The target is an Asp23/Gls24 family envelope stress response protein from Corynebacterium: MAYTPVSREVAEGVRDAAINVDGVAALHGGRVGEIATYLPGTRIEGVKAISREGRNGFEVHFTFDVASGRRVQDVAQDVRSAVLDASEAEFVDVVAGDAQ

The starting design is an 81-residue minibinder: SEKIVVINVDKDLDDVWFEVVDAAEKYKAKTVILKGKNYKVYKLDGSKDKKPEWVEMPYAKNMEKAVVKLAKKKGLKVIKQ

Computed backbone of the complex, before any changes:
Amino acid sequence: MAYTPVSREVAEGVRDAAINVDGVAALHGGRVGEIATYLPGTRIEGVKAISREGRNGFEVHFTFDVASGRRVQDVAQDVRSAVLDASEAEFVDVVAGDAQ
Amino acid sequence: SEKIVVINVDKDLDDVWFEVVDAAEKYKAKTVILKGKNYKVYKLDGSKDKKPEWVEMPYAKNMEKAVVKLAKKKGLKVIKQ
Repeated sequence: MAYTPVSREVAEGVRDAAINVDGVAALHGGRVGEIATYLPGTRIEGVKAISREGRNGFEVHFTFDVASGRRVQDVAQDVRSAVLDASEAEFVDVVAGDAQ
Repeated sequence: SEKIVVINVDKDLDDVWFEVVDAAEKYKAKTVILKGKNYKVYKLDGSKDKKPEWVEMPYAKNMEKAVVKLAKKKGLKVIKQ
């Protein structure tokens, strides 16, 4: 099994694209912190590179900002679109894992 | 008189969150009763080959904690039923 790294630039770009969507309060590390990209000396929470059926993509988890007044499903679709635009991902799965 | 708002949690999670906020801010309730056990959490399955689909997540228990935390942050007393 070969490690196919997500570069720091790609992981940070995905994080920044997701966190800048209106209705996202923060990125969220999943139930036990399993949703993250690990890089030398740092950890990018809420962004995980995944592969499915020969395709490469991301799973992105976020904390929903209830004060935004938006529907969480609309925010999640905007996160998917922003991450697709910021990367070469072939799919983007999105979860609202918490709210504030 | 003090208002109590009852919220059925066996529905879409953002509806639960909005109703908690409305209980505190719109209705000025002091207590919310969270009725039910099956907090729904959805993942957007974002495959490009077909229309993205919402998939129900198996770890809905974390969402109970999130809803209770939100209610307490809004100053509500929480009763679970």

The binder's third strand lies against a target strand at Val94, beside a target helix bearing Ala76, Gln77 and Arg80. On one side, the binder's helices face target Phe64, Val66, Val72 and Asp98; on the other, the strand leads into a loop near target Arg52 and Arg55. Every structure and outcome here is computed, not measured. Each variant is made from, and compared with, the working design, meaning the best so far.

What does Gly46→Pro + Met63→Glu do? Both are loop positions: the glycine's backbone hydrogen-bonds to target Arg80 and Asp93, and the methionine rests on target Gly97.

Prediction: The variant ranks far worse and cannot be placed reliably on the target. Proline restricts the backbone and lacks an amide hydrogen, while glutamate adds a charge, so either could be responsible.

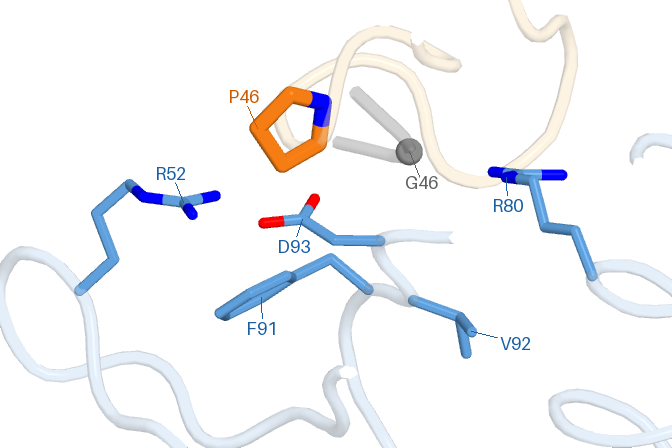
Gly46→Pro near target Arg80 and Asp93, with the old side chain gray, the new one orange and target residues blue. The close-ups each come from a single predicted structure, whose polar contacts are dashed; some don't hold up in repeat predictions, and the text doesn't count them.

How about Asp45→Thr + Ala66→Leu? In the third strand, Asp45 forms a salt bridge with target Arg52 but sits near the like charge of target Asp93. Ala66, in the second helix, grazes target Asp98 and Ala99.

Prediction: This ranks better and becomes the working design. Thr45 hydrogen-bonds to both target Arg52 and Asp93, and Leu66 lies against target Asp98. Relief of charge repulsion is a plausible reason, though neither substitution is tested alone.

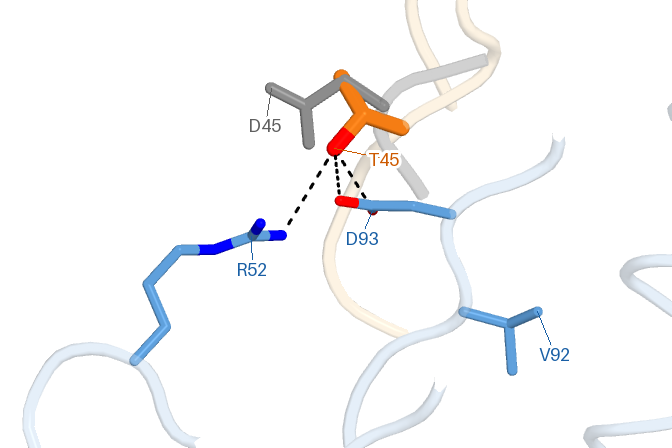
Asp45→Thr beside target Arg52, Val92 and Asp93.

What follows from Leu44→Gln + Met57→Phe? Leu44, in the third strand, nestles against target Ala76, Gln77 and Arg80 and shares a backbone hydrogen bond with target Val94. The loop residue Met57 only brushes target Val95.

Prediction: The pair ranks far worse, and the binder shifts. Gln44 gives up the leucine's contacts for target Gln73, while Phe57 reaches target Val72, Ala96 and Asp98. Losing the strand pairing may outweigh the new aromatic packing.

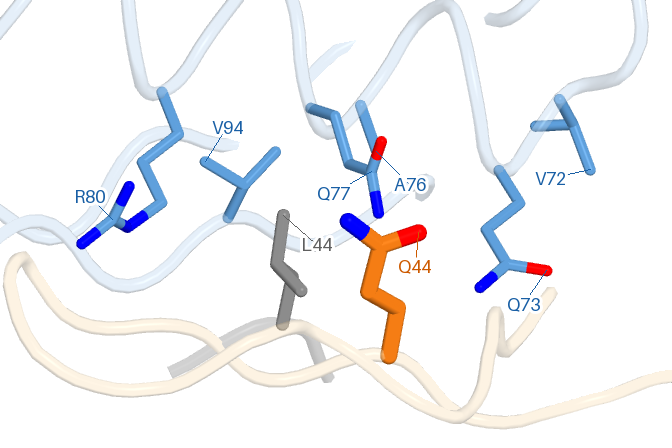
Leu44→Gln among target Gln73, Ala76, Gln77, Arg80 and Val94.

What does Trp17→Val change? From the first helix, the tryptophan spreads across target Phe64, Ala96, Asp98 and Ala99.

Prediction: It ranks worse. Val17 makes only glancing contact with target Phe64, and binder Phe18 loses target Phe64 and Val66. Valine is probably too short to pack well against this largely nonpolar patch.

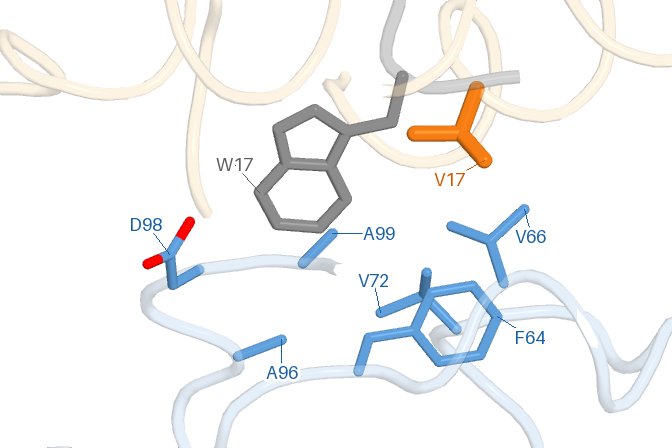
Trp17→Val facing target Phe64, Val66, Ala96, Asp98 and Ala99.

Where does Asp14→Asn + Leu44→Glu land? Asp14, in the first helix, touches target Val72 and hydrogen-bonds to target Gln73. Leu44 contacts both the target's helix and its strand.

Prediction: It ranks far worse, with no dependable model of the complex. Putting a charge into the leucine's snug site seems the likelier cause, but the asparagine may contribute.

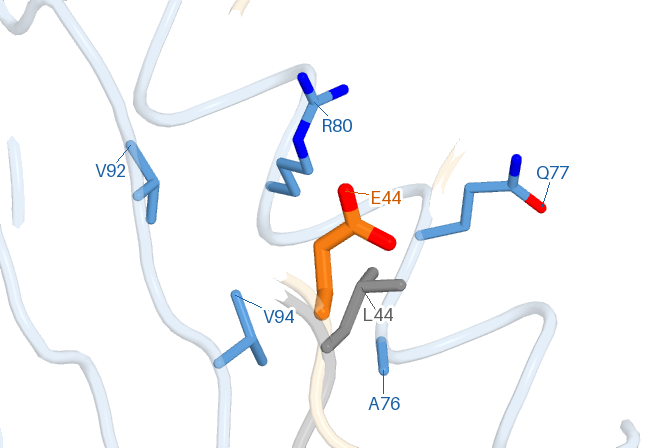
Leu44→Glu with target Ala76, Gln77, Arg80 and Val94.

And Trp17→Val + Asn62→Lys? Trp17 covers the patch around target Phe64, while Asn62, in a loop, leans on target Arg31.

Prediction: This variant ranks worse. Lys62 hydrogen-bonds to target His28, but Val17 hardly reaches target Val66, and binder Lys69 loses its salt bridge to target Asp98. The result resembles valine alone, suggesting that the lysine does not make up for it.

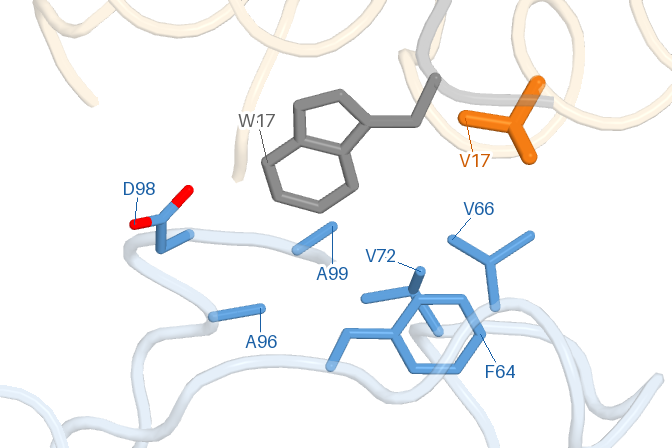
Trp17→Val near target Phe64, Val66, Val72 and Asp98.

What happens with Lys48→Met + Lys69→Tyr? The loop residue Lys48 lies against target Leu84 and Glu90, pairing backbones with the latter. Lys69, in the second helix, forms a salt bridge with target Asp98.

Prediction: The design ranks far worse, and its placement becomes uncertain. Removing two positive charges near acidic target residues may be the reason, but there are no trustworthy new contacts to check.

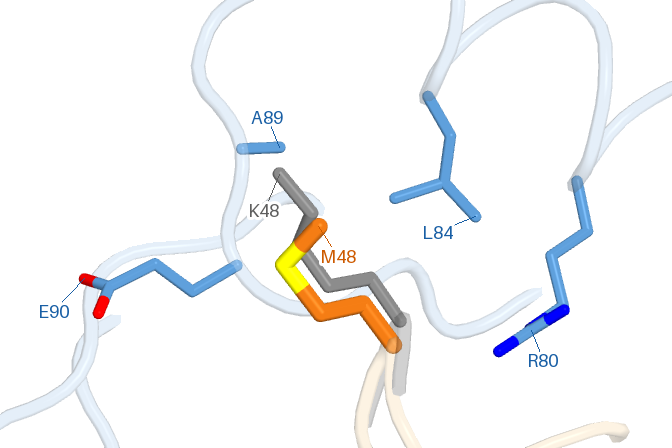
Lys48→Met beside target Arg80, Leu84, Ala89 and Glu90.

How does Ser47→Thr + Pro52→Lys fare? In the loop after the third strand, Ser47 hydrogen-bonds to target Arg55 and, through its backbone, to target Arg80. Pro52 also rests on that Arg80.

Prediction: Together they rank far worse. Thr47 keeps the backbone bond and touches target Phe91, but has no bond to target Arg55; Lys52 lies against target Arg80. Trading a rigid proline for a positive charge beside arginine may be costly, though the effects cannot be separated.

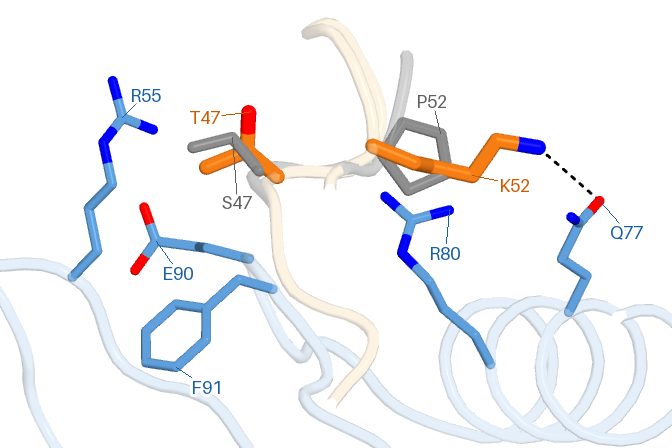
Ser47→Thr + Pro52→Lys with target Arg55, Arg80 and Phe91.

What about Asn62→Thr + Leu70→Tyr? Asn62 contacts target Arg31, and Leu70, in the second helix, meets target Ala99 and Gln100.

Prediction: The result ranks worse. Thr62 has no lasting target contact, and Tyr70 settles on target Val66 instead. Binder Trp17 and Phe18 each lose a contact as well, so the larger ring may be disturbing nearby packing.

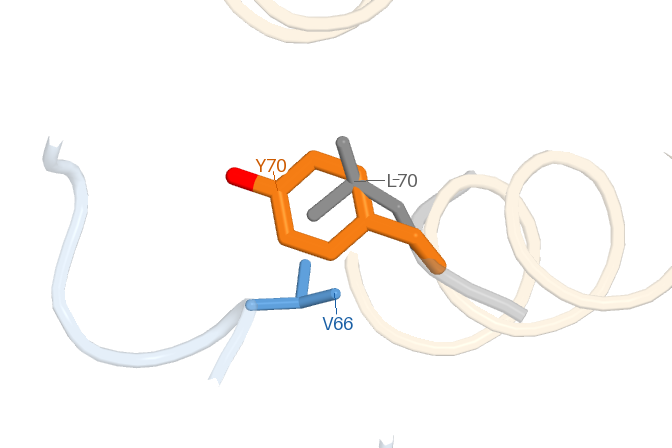
Leu70→Tyr near target Val66, with the old binder laid onto the new pose.

Where does Lys48→Ile fall in the ranking? The lysine lies along target Leu84 and Glu90, with a backbone hydrogen bond to the glutamate.

Prediction: The variant ranks worse. Ile48 keeps all those contacts, so they do not explain the drop. A flexible, positive side chain may suit this loop beside a glutamate better than a hydrophobic one.

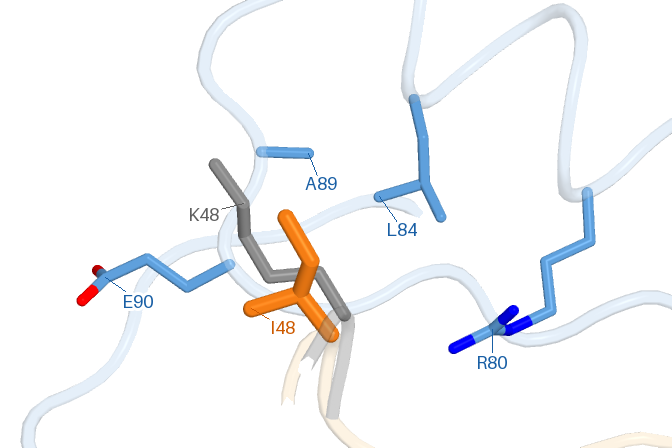
Lys48→Ile next to target Leu84, Ala89 and Glu90.

What comes of Leu44→Thr + Lys69→Thr? Leu44 sits against target Ala76, Gln77 and Arg80, and Lys69 pairs its charge with target Asp98.

Prediction: This ranks far worse, and no convincing complex emerges. Threonine offers less nonpolar surface than leucine and cannot form lysine's salt bridge, so either loss could matter.

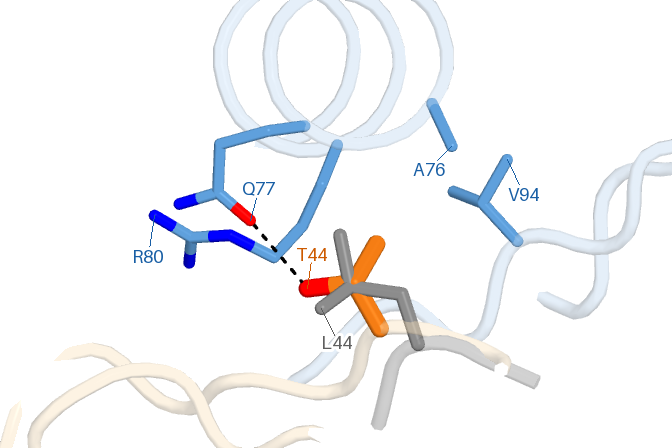
Leu44→Thr among target Ala76, Gln77, Arg80 and Val94.

How does Ser47→Arg + Lys50→Asn compare? Ser47 hydrogen-bonds to target Arg55 and Arg80, while Lys50, in the same loop, only skims target Arg80.

Prediction: It ranks about the same, and the working design stays. Arg47 keeps the backbone bond and lies against target Arg55 despite their like charges; Asn50 remains peripheral. Added packing may offset the repulsion.

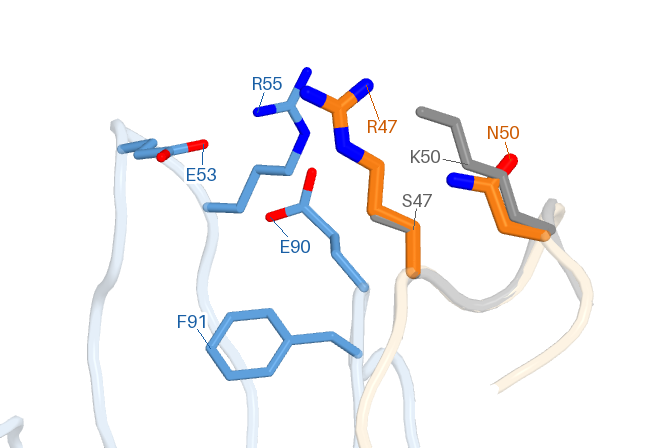
Ser47→Arg + Lys50→Asn near target Glu53, Arg55, Glu90 and Phe91.

What is the effect of Lys43→Phe + Trp54→Met? Lys43, in the third strand, contacts target Val95 and forms a salt bridge with target Asp93. Trp54, in the fourth, covers target Gln73 and Ala76.

Prediction: The variant ranks far worse, with no reliable placement. It removes both a charge pair and a broad aromatic surface, either of which may help seat the binder's strands.

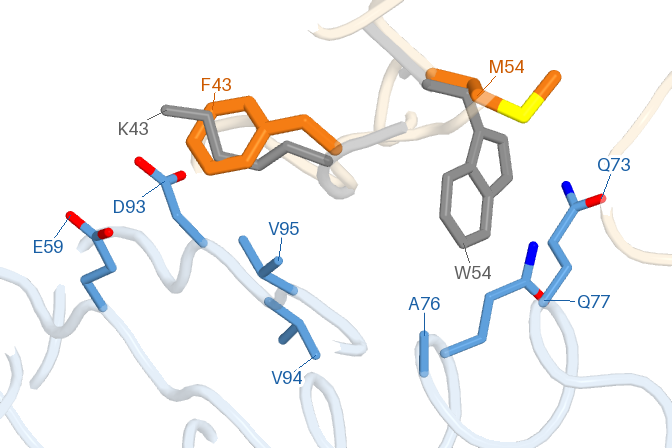
Lys43→Phe + Trp54→Met with target Gln73, Ala76, Asp93 and Val95.

Where does Trp17→Ile rank? The tryptophan still spans target Phe64, Ala96, Asp98 and Ala99.

Prediction: It ranks better and joins Thr45 and Leu66 in the working design. Ile17 rests against target Val66, binder Asp14 gains a hydrogen bond to the backbone of target Val72, and binder Phe18 trades target Phe64 and Val66 for Arg71. One carbon larger than valine, isoleucine may reach the patch while letting the helix settle more comfortably than tryptophan does.

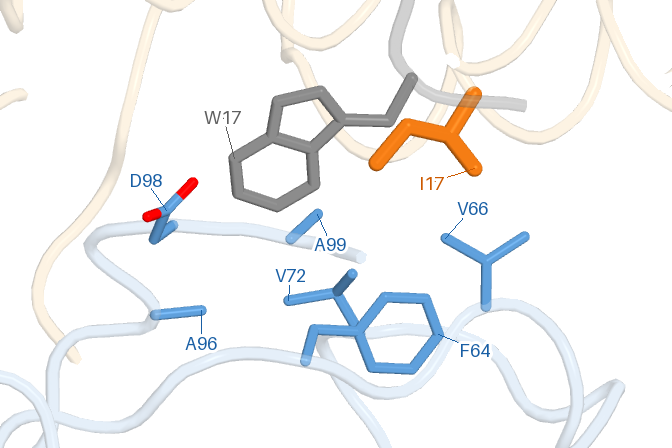
Trp17→Ile facing target Phe64, Val66, Val72 and Ala96.

What does Phe18→Glu bring? This first-helix phenylalanine now lies against target Arg71.

Prediction: The design ranks worse, although Glu18 forms a salt bridge with that arginine. A charge pair must pay for shedding water, and here it may be worth less than the ring's packing.

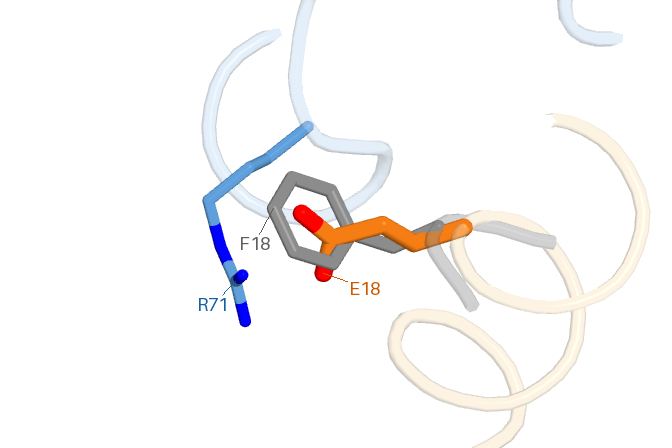
Phe18→Glu beside target Arg71.

And Asp15→Phe + Tyr42→Trp? Asp15, in the first helix, has a salt bridge to target Arg71. Tyr42, in the third strand, lightly touches target Val94 and Val95.

Prediction: This pair ranks far worse. Phe15 finds no steady partner, Trp42 merely grazes target Gln73 and Val94, and binder Asp14 loses its bond to the backbone of target Val72. Polar interactions seem to be given up for bulk that packs against little.

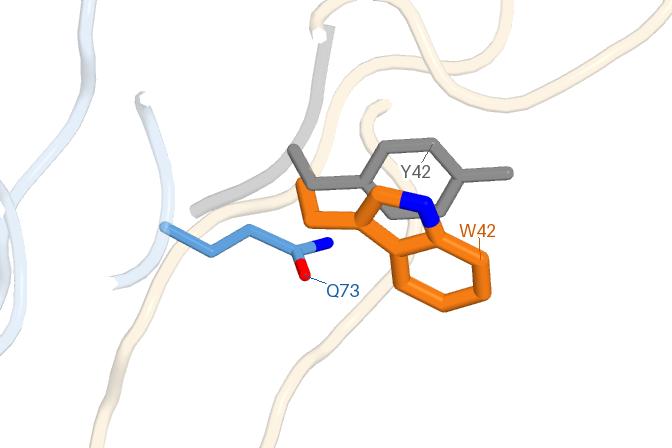
Tyr42→Trp near target Gln73.

How does Leu44→Ile fare? The leucine still sits against target Ala76, Gln77 and Arg80, with its backbone hydrogen-bonded to target Val94.

Prediction: It ranks worse. Ile44 keeps all of these interactions and adds packing against target Val94, while the backbone of binder Gly46 gains a hydrogen bond to target Arg80, so the contacts do not account for the result. Isoleucine branches closer to the backbone than leucine does, and that shape may fit the site less well.

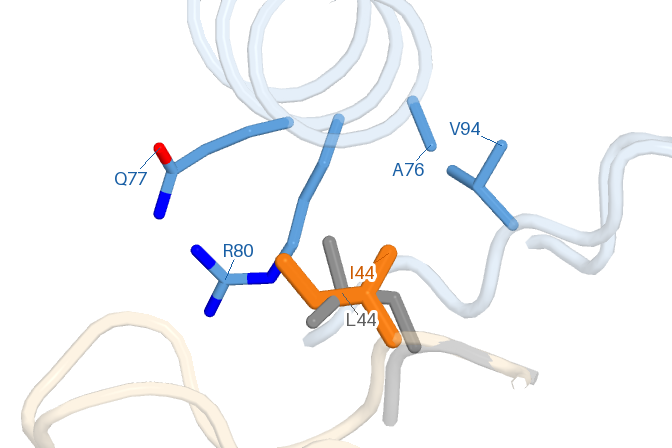
Leu44→Ile among target Ala76, Gln77, Arg80 and Val94.

What happens with Ser47→Asp + Leu66→Ala? In its loop, Ser47 now contributes only a backbone hydrogen bond to target Arg80, and Leu66, in the second helix, rests on target Asp98.

Prediction: The variant ranks far better and becomes the working design. Asp47 keeps the backbone bond and adds a salt bridge to target Arg55, while Ala66 fits against target Ala99 and Gln100. Binder Leu13, Gly46 and Lys61 gain contacts, although binder Asp15 and Phe18 let go of target Arg71 and binder Lys43 loses its bridge to target Asp93. The new charge pair and a closer-fitting second helix may both help; neither is isolated.

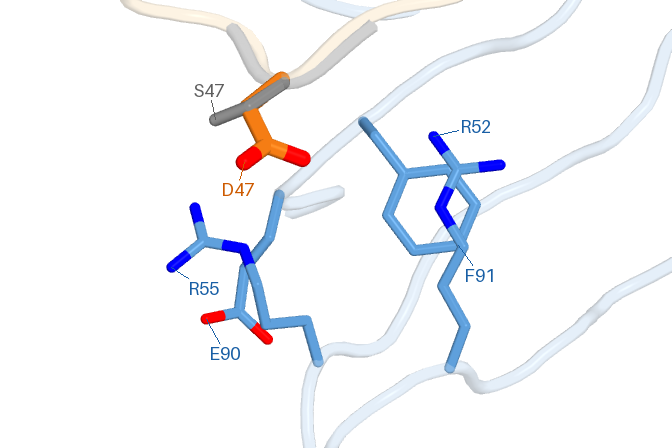
Ser47→Asp near target Arg52, Arg55, Glu90 and Phe91.

That variant is the best overall, ranking far better than the starting design, and its interface is modelled with confidence. With position 66 back to alanine, it differs from the start by Trp17→Ile + Asp45→Thr + Ser47→Asp.

Its sequence is: SEKIVVINVDKDLDDVIFEVVDAAEKYKAKTVILKGKNYKVYKLTGDKDKKPEWVEMPYAKNMEKAVVKLAKKKGLKVIKQ

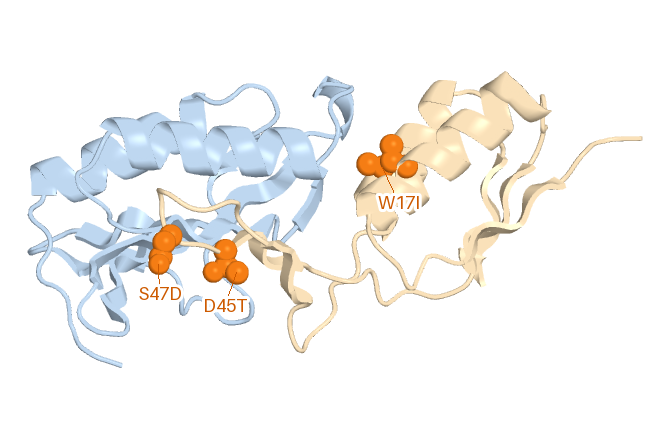
The whole final complex, with the target pale blue, the binder pale orange and the side chains that differ from the start as orange spheres.

So what does this target want from a binder? At the center, the predictions favor a strand that pairs backbones with target Val94 and sets a leucine, binder Leu44, against target Ala76, Gln77 and Arg80. Even isoleucine ranks worse there, and every variant with a polar or charged replacement ranks far worse, though each of those carries a second substitution.

Along that strand and into the loop, the predictions favor side chains matched to the target's mixed charges: a neutral hydrogen-bonding Thr45 between target Arg52 and Asp93, an acidic Asp47 facing target Arg55, and Lys48 rather than a hydrophobic residue beside target Glu90. The evidence for Thr45 and Asp47 comes from paired substitutions, as does the case for keeping binder Lys43, Gly46, Pro52 and Trp54.

In the helices, the predictions favor nonpolar side chains of moderate or small size: Ile17, rather than valine or tryptophan, against target Phe64 and Val66, with Leu70 also on target Val66 and Ala66 by target Ala99 and Gln100. They weigh against trading the binder's charged interface residues for nonpolar or aromatic bulk, and against giving up the ring of binder Phe18 just to add a salt bridge.